Side-chain replacements in a nanobody modelled against an isochorismatase-like protein

The starting design was a 114-residue nanobody (VHH) that lay against a mostly helical surface of an isochorismatase-like domain-containing protein from Candidatus Methanomassiliicoccus intestinalis. All structures were computed, and every effect reflects a model's assessment of the interface, not a measurement.

Target sequence: MIDIPDKNERKLALVVVDVQKKFSVDVPFERQIENINRAARMFREADRPVIFVKYLGNSHGHPDMGPEGDEYFEGIVTDSSDITVYKRHMNSFRETELADVIKKSGCDNILIAGMITQYCVMSTYFAAFDNGLIPFLMEDAIISNDEKMNTAAEQLCKTYNFEEVKENLEKVKI

Starting nanobody sequence: QVQLQESGGGLVQAGGSLRLSCAASGSTISNGIVGWYRQAPGKQREFVAISFDEFQYYAGSVKGRFTISRDNAKNTVYLQMNSLEPEDTAVYYCNVIINKRDYWGQGTQVTVSA

Predicted structure:
């Protein structure tokens, strides 16, 4: 059983993984996109880091869509205050500045959303421990072509719902 | 009642190998999330390996040396541990999540001597 810090000590940063057109799946995910945008808006309003991880590597056998495939889904709302980290592996920490960006922002815990649940999301979740960070998943903000993967991830991992996010952003100071 | 029985621990010299087994009874593990955790003296329990469906996740410290697997017909989870190091010395626990319920074995001691 992995120890996690007291709720009142979790200096959360939001990490949104791979919400890019080339990873689109054949199941509806508009609700998850809306939840990602809502979480990002809440973090921005609280002056907390919002970090988008953008995959530029070769993964999952996806056909080459050219540069347009690297773009975020049109429903994703970004802001000039957002941080972008580029990666070429499933593990968002591998050969990137992600851990440094989080720590320099004064955060020690991360809230993860994005896609694809069983690939980059879970790989990033478990890699956080190796980087001295404690990860959580944002409820109903992870995307997979297979819903049982979302269910399994939320059973295995620690999660936040929006009420818990609101409490954290109001009570925990960076 | 789901029960987990671990075996295969023991004393081994550095560089050696061990295979841990975890036999489950009371329910099938076929659709379960299975895993191994470990706790060294004076340290907190840490994640070692987890498997669900065709996917496996490993702690960085064991990746490339340890392999989680399962045999659904035998209702058993395995951890193959190669190239063992003294830092791998710990009590190893089998974990299974079935139908939102979390089950743990009693643990098996692995001791790696220099």
């Amino acid at each position: 059983m992995i120890d996690i810090p007291d709720k009142n000590e979790r200096k959360l940063a939001l990490v949104v993984v791979d919400v890019q057109k080339k990873f689109s799946v054949d199941v509806p995910f508009e609700r998850q996109i809306e939840n990602i945008n809502r979480a990002a808006r809440m973090f921005r309003e609280a002056d907390r880091p919002v970090i988008f991880v953008k995959y530029l590597g070769n993964s999952h056998g996806h056909p080459d869509m050219g540069p347009e495939g690297d773009e975020y889904f049109e429903g994703i709302v970004t802001d000039s205050s957002d941080i972008t980290v580029y990666k070429r592996h499933m593990n968002s920490f591998r050969e990137t500045e992600l851990a440094d960006v989080i720590k320099k922002s004064g955060c020690d815990n991360i809230l993860i959303a994005g896609m694809i649940t069983q690939y980059c999301v879970m790989s990033t979740y478990f890699a956080a421990f190796d980087n001295g960070l404690i990860p959580f998943l944002m409820e109903d903000a992870i995307i997979s072509n297979d819903e049982k993967m979302n269910t399994a991830a939320e059973q295995l991992c620690k999660t936040y719902n929006f009420e818990e996010v609101k409490e954290n952003l109001e009570k925990v100071k960076i | 009642q789901v029960q987990l029985q671990e075996s295969g621990g023991g004393l081994v010299q550095a560089g050696g190998s061990l295979r841990l087994s975890c036999a489950a009874s009371g329910s099938t593990i076929s659709n379960g999330i299975v895993g191994w955790y470990r706790q060294a003296p004076g340290k907190q329990r840490e994640f070692v390996a987890i498997s669900f469906d065709e996917f496996q996740y490993y702690a960085g410290s064991v990746k490339g040396r340890f392999t989680i697997s399962r045999d659904n017909a035998k209702n058993t989870v395995y951890l193959q541990m190669n190239s063992l190091e003294p830092e791998d010395t710990a009590v190893y626990y089998c974990n299974v999540i079935i139908n939102k319920r979390d089950y743990w074995g009693q643990g098996t001691q692995v001791t790696v001597s220099a």

Residues were numbered sequentially along each chain, not by an antibody scheme. In CDR2, the nanobody's Ile50, Phe52, Phe55 and Tyr57 covered a largely nonpolar target patch comprising Gln118, Tyr119, Met122, Phe126, Met149, Ala152 and Leu156, while its Asp53 formed a salt bridge with target Lys148. Ile33 of CDR1 and Ile97 and Lys100 of CDR3 met the target helix bearing Ala152, Gln155 and Leu156. The nanobody's framework reached the target's N-terminal loop, Phe126 and Asp130. Every replacement below was in the nanobody.

(1) p.Ile97His was far less likely to bind than the starting design, by the model. Ile97 in CDR3 had rested against target Leu156, whereas the mutant could not be placed reliably on the target. A flat, polar imidazole was probably a poor substitute for an aliphatic side chain beside leucine. The replacement was discarded.

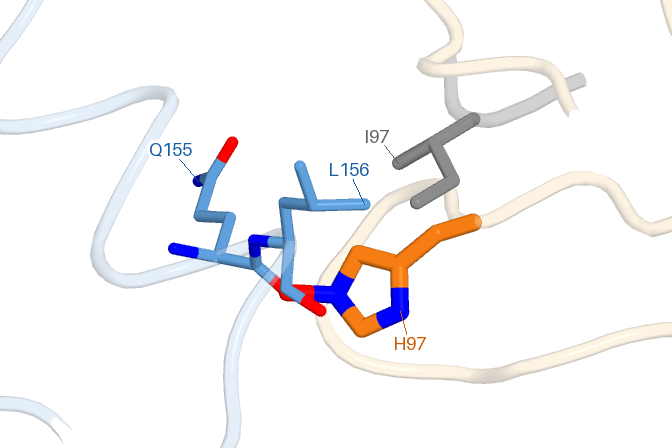
The p.Ile97His site near target Gln155 and Leu156, with the old side chain in gray, the new one in orange and target residues in blue. In every panel, a dashed line is a polar contact in that particular model; a bond that most other predictions lack is treated as absent in the text.

(2) p.Lys100Glu ranked about level with the starting design. Both side chains lay against target Gln155, suggesting that this CDR3 contact was indifferent to the sign of the charge. Around the target's N-terminus, some contacts were lost and others gained, including a salt bridge from nanobody Arg45 to target Asp3. The starting design remained the best design so far.

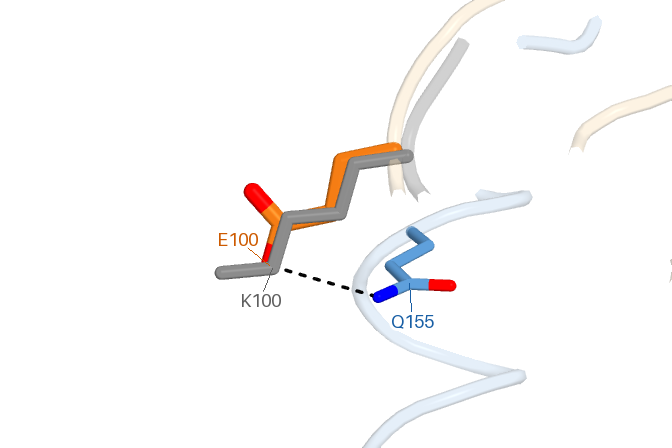
The p.Lys100Glu site with target Gln155.

(3) With p.Tyr57Ile, the modelled interface deteriorated sharply. Tyr57 in CDR2 had hydrogen-bonded to the backbone of target Gln118 while lying against target Met122 and Phe126; the mutant had no dependable pose. Isoleucine is hydrophobic but lacks both the ring and the hydroxyl, so nonpolar character alone appeared insufficient. Tyrosine was retained.

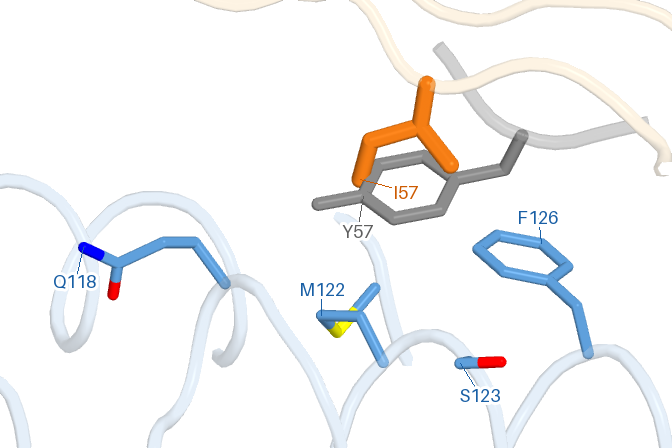
The p.Tyr57Ile site with target Gln118, Met122, Ser123 and Phe126.

(4) p.Asp53Phe/p.Ile98Gln/p.Lys100Glu was a better predicted binder than the starting design. In CDR2, Phe53 gave up the salt bridge and instead lay against target Lys148, Met149 and Ala152. The neighbouring Phe52 gained contacts with target Met122 and Ala153, although nanobody Phe55 lost target Met149 and nanobody Arg45 lost target Met1. In CDR3, position 98 made no consistent contact before or after, and Glu100 only grazed target Gln155. Broader nonpolar packing, including along the lysine's hydrocarbon stem, may have outweighed the lost charge pair, but Phe53 was not tested alone. All three replacements were carried forward.

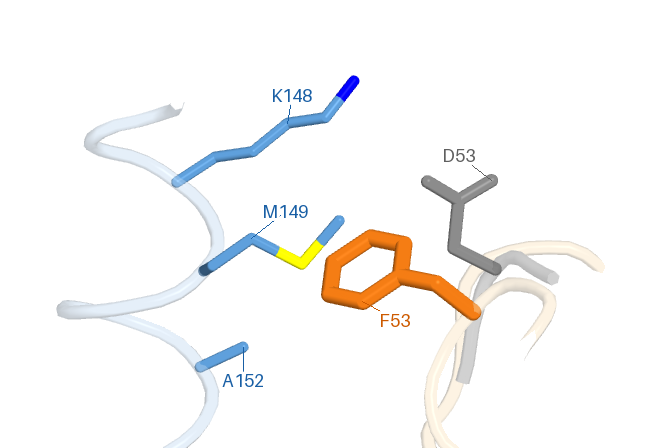
The p.Asp53Phe site with target Lys148, Met149 and Ala152.

(5) p.Tyr57Arg/p.Glu100Tyr ranked far worse than the best design so far, mutant 4. It removed the tyrosine that bonded to target Gln118 and put a bulky ring at the marginal contact with target Gln155, and no reliable pose emerged. A charged arginine seemed ill suited to target Met122 and Phe126, although the two effects could not be separated here. Neither replacement was kept.

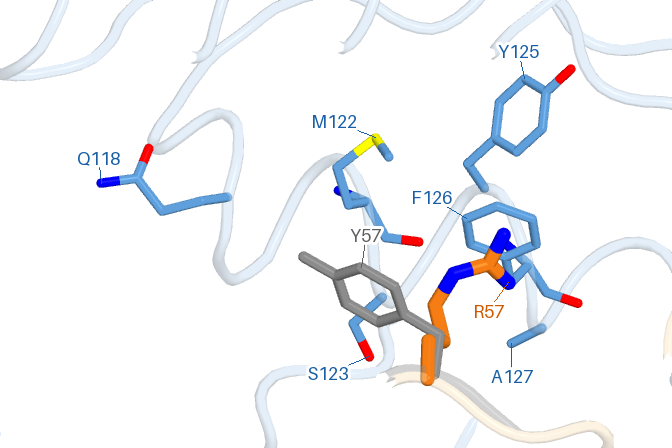
The p.Tyr57Arg site, superposed on the earlier design's pose, with target Gln118, Met122, Ser123, Tyr125, Phe126 and Ala127.

(6) p.Phe55Trp/p.Glu100Tyr was predicted to bind much more weakly than mutant 4. Phe55 in CDR2 had lain against target Gln118 and Tyr119, and Glu100 had scarcely reached target Gln155; the mutant's placement was uncertain. The larger indole may have crowded its site, but Tyr100, shared with the preceding mutant, could also have been responsible. Both were dropped.

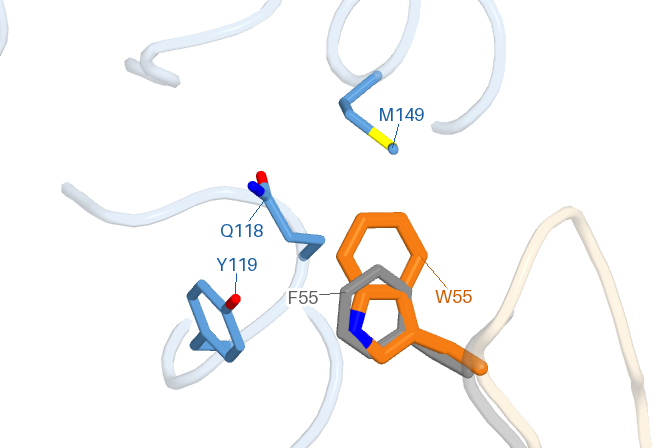
The p.Phe55Trp site, superposed on the earlier design's pose, with target Gln118, Tyr119 and Met149.

(7) p.Ile33Pro/p.Phe52Lys/p.Tyr57His was a poorer predicted binder than mutant 4. Ile33 had touched target Ala152 and Leu156, Phe52 had spanned target Met122, Met149, Ala152, Ala153 and Leu156, and Tyr57 had bonded to target Gln118. The mutant adopted a different pose: Pro33 met target Tyr86, Lys52 bonded to the backbone of target Thr84 and touched target Glu97, and His57 met target Glu95 and Thr96. Losing three well-packed side chains together probably cost the nanobody its original site. Mutant 4 was retained.

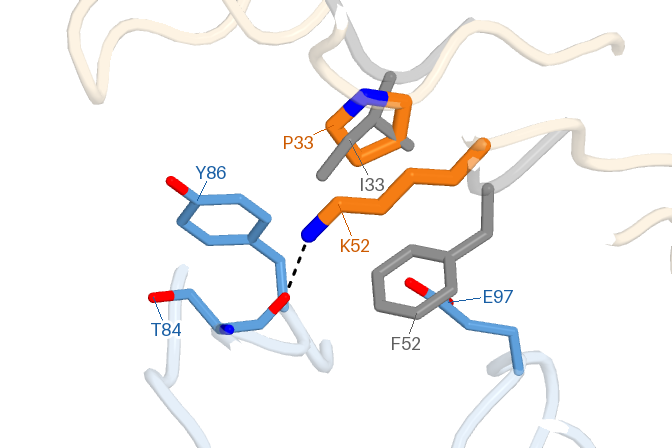
The p.Phe52Lys and p.Ile33Pro sites, with the earlier nanobody superposed on the mutant's pose, near target Thr84, Tyr86 and Glu97.

(8) p.Ile33Leu made binding far less likely than for mutant 4, by the model. Ile33 in CDR1 had fitted against target Ala152 and Leu156, yet its isomer yielded no trustworthy pose. As size and hydrophobicity were preserved, shape probably mattered: isoleucine branches next to the backbone, leucine one carbon farther out. Ile33 stayed.

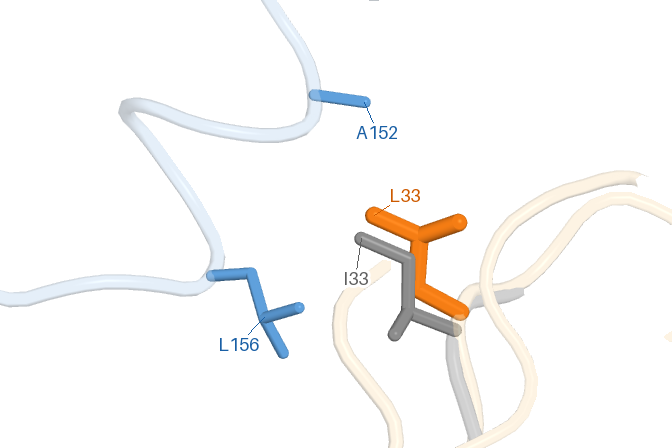
The p.Ile33Leu site with target Ala152 and Leu156.

(9) For p.Ile50Lys/p.Tyr57Val, the ranking was far worse than for mutant 4. Ile50 in CDR2 had sat against target Phe126 and Leu156, a nonpolar setting likely to disfavor a charge, and valine could not reproduce the hydrogen bond of Tyr57 to target Gln118. Either change might explain why the model found no convincing pose. Neither was adopted.

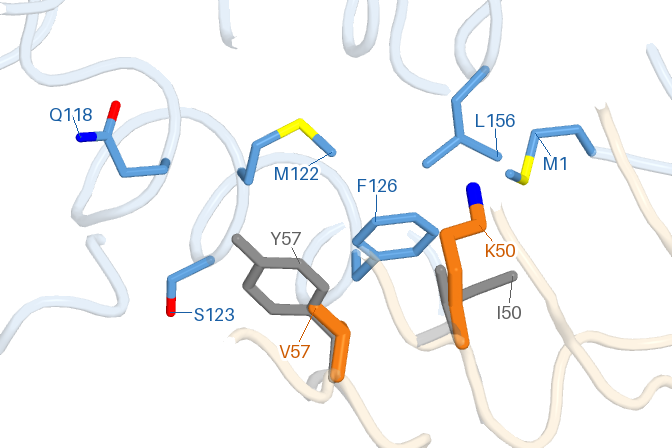
The p.Tyr57Val and p.Ile50Lys sites, superposed on the earlier design's pose, with target Met1, Gln118, Met122, Ser123, Phe126 and Leu156.

(10) p.Phe55Leu/p.Ala59Arg was predicted to bind much more tightly than mutant 4. Leu55 kept the contacts with target Gln118 and Tyr119, so a ring was evidently unnecessary there. Also in CDR2, Ala59 had brushed target Asp130, and Arg59 brushed both it and target Phe129, while the nanobody's framework Phe47 gained a contact with Phe129. Leucine may have fitted more comfortably, and arginine may have complemented the acidic Asp130, although no salt bridge was seen. These small contact changes did not fully explain the large gain, and neither replacement was isolated. This mutant became the best design so far.

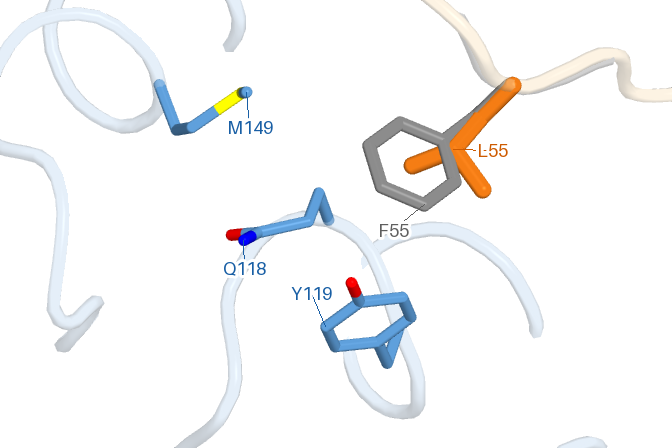
The p.Phe55Leu site with target Gln118, Tyr119 and Met149.

(11) With p.Leu55Ile, the modelled interface deteriorated greatly relative to mutant 10. Ile55 still touched target Gln118 and Tyr119, but the nanobody's pose shifted. Branching next to the backbone, absent from both leucine and phenylalanine, may have strained the fit of CDR2. Leucine was kept.

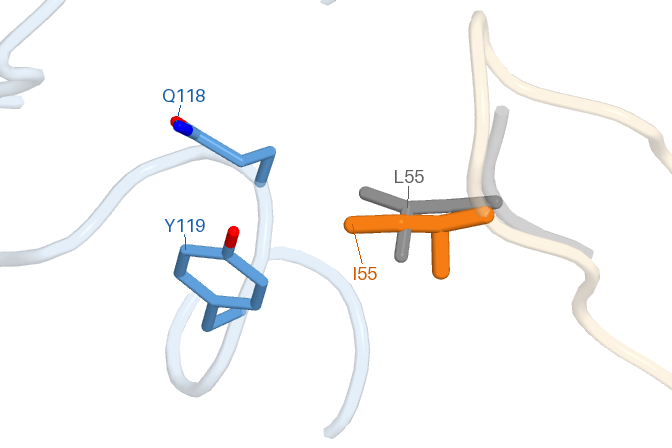
The p.Leu55Ile site with target Gln118 and Tyr119.

(12) p.Thr28Asp ranked better than mutant 10. Neither threonine nor aspartate at this CDR1 position made a persistent contact with the target, so the contacts did not explain the gain. An indirect effect on loop shape or overall charge was possible. The replacement was carried forward.

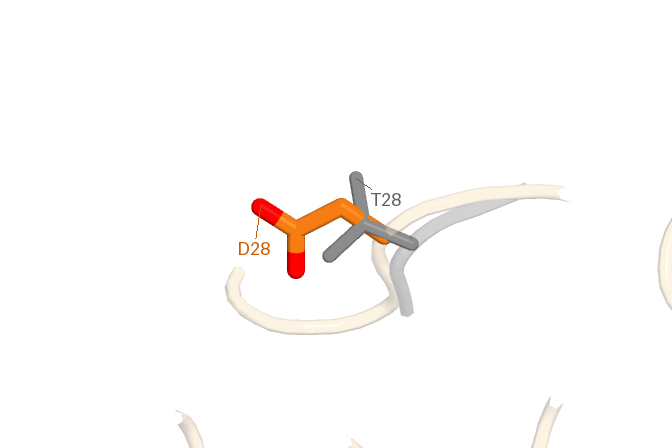
The p.Thr28Asp site, with no target residue close enough to be drawn.

(13) p.Tyr57Arg was a far poorer predicted binder than the best design so far, mutant 12, and was discarded. Without the tyrosine's bond to target Gln118 and its packing against target Met122 and Phe126, no reliable pose was found. Arginine can donate hydrogen bonds, but apparently could not stand in for the ring. Its effect alone suggested that it could have accounted for the result of mutant 5.

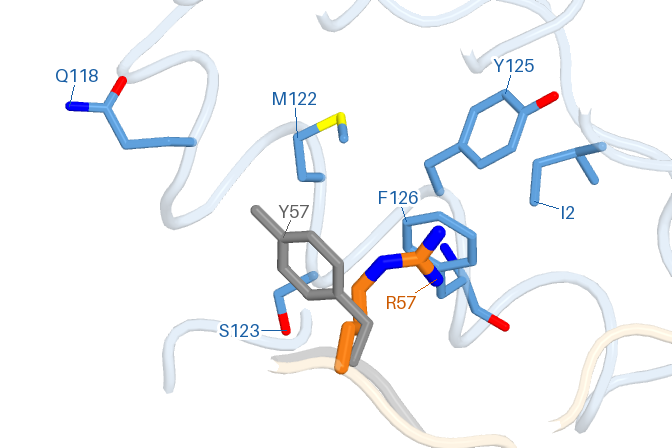
The p.Tyr57Arg site, superposed on the earlier design's pose, with target Ile2, Gln118, Met122, Ser123, Tyr125 and Phe126.

(14) p.Ile33Phe/p.Tyr57Gln/p.Asn95Ser was much less likely to bind than mutant 12, by the model. It put a larger side chain beside target Ala152 and Leu156, removed the ring from target Met122 and Phe126, and shortened a CDR3 residue that had only skimmed target Met1. The model could not settle on a pose. Positions 33 and 57, each already sensitive alone, were the likelier causes. Nothing was retained.

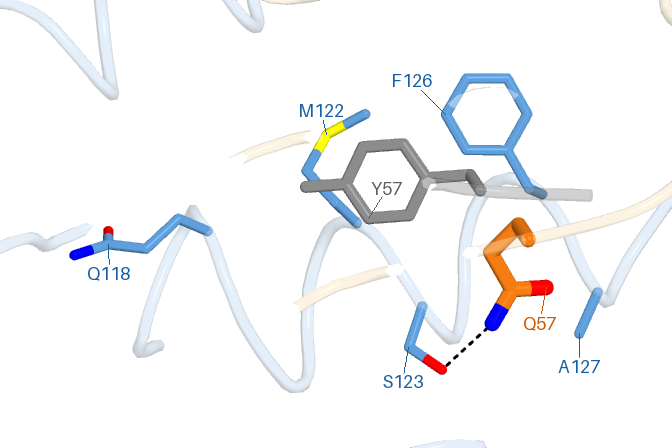
The p.Tyr57Gln site with target Gln118, Met122, Ser123, Phe126 and Ala127.

(15) p.Phe52Tyr/p.Phe53Ser/p.Leu55Val ranked far worse than mutant 12. It added a hydroxyl amid the nonpolar target residues around Phe52, removed the ring that covered target Lys148, Met149 and Ala152, and placed a residue branched like isoleucine beside target Gln118 and Tyr119. No credible pose remained, and any of these CDR2 changes could have contributed. All were rejected.

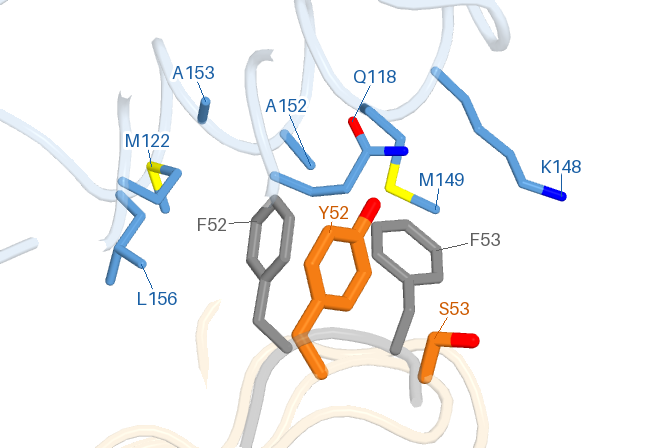
The p.Phe52Tyr and p.Phe53Ser sites, superposed on the earlier design's pose, with target Gln118, Met122, Lys148, Met149, Ala152, Ala153 and Leu156.

(16) p.Phe53Trp/p.Ile97Phe/p.Asp102Asn was predicted to bind far more weakly than mutant 12. Phe53 had covered target Lys148, Met149 and Ala152, Ile97 had touched target Gln155 and Leu156, and Asp102 in CDR3 had hydrogen-bonded to the backbone of target Met1. The mutant could not be positioned with confidence. Larger side chains may have crowded the first two sites, and losing the charge may have loosened the third, but the causes were not separable. None was carried forward.

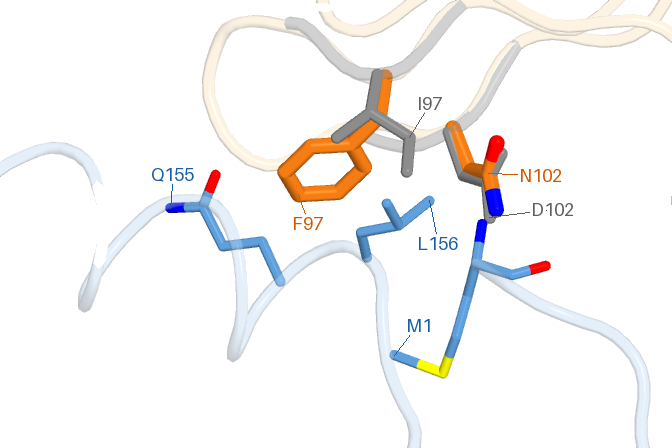
The p.Ile97Phe and p.Asp102Asn sites, superposed on the earlier design's pose, with target Met1, Gln155 and Leu156.

The best design overall was mutant 12, carrying p.Thr28Asp/p.Asp53Phe/p.Phe55Leu/p.Ala59Arg/p.Ile98Gln/p.Lys100Glu. It ranked far better than the starting design, and its interface was predicted with confidence.

Final nanobody sequence: QVQLQESGGGLVQAGGSLRLSCAASGSDISNGIVGWYRQAPGKQREFVAISFFELQYYRGSVKGRFTISRDNAKNTVYLQMNSLEPEDTAVYYCNVIQNERDYWGQGTQVTVSA

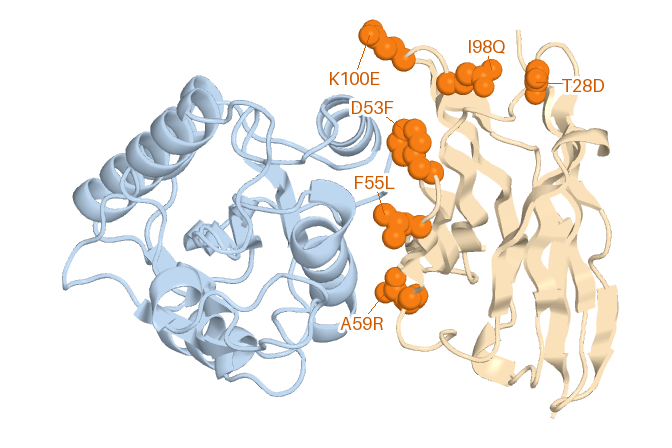
The final complex, with the target in pale blue, the nanobody in pale orange and side chains differing from the starting design as orange spheres.

Overall, the predictions favored a closely fitted nonpolar surface over target Met122, Phe126, Met149, Ala152 and Leu156. On the nanobody, this meant isoleucine at 33, 50 and 97, phenylalanine at 52 and 53, leucine at 55, and Tyr57, whose ring and backbone-directed hydrogen bond no tested substitute matched. At the margins, the final design had framework Phe47 against target Phe126 and Phe129, the Gly60 backbone bonded to target Asp130, and Arg45 and Asp102 engaging the target's N-terminal loop. Position 100 accepted either charge, Asp28 helped without a steady contact, and Arg59 and Gln98 appeared only within favorable combinations.

Single replacements argued against leucine at nanobody position 33, isoleucine at 55, histidine at 97, and isoleucine or arginine at 57. Combined replacements suggested, less firmly, avoiding charges at 50 and 52 and larger rings at 33, 53, 55 and 97. The predictions thus favored side chains matched in shape as well as hydrophobicity, since even an exchange of leucine and isoleucine could undo the modelled interface.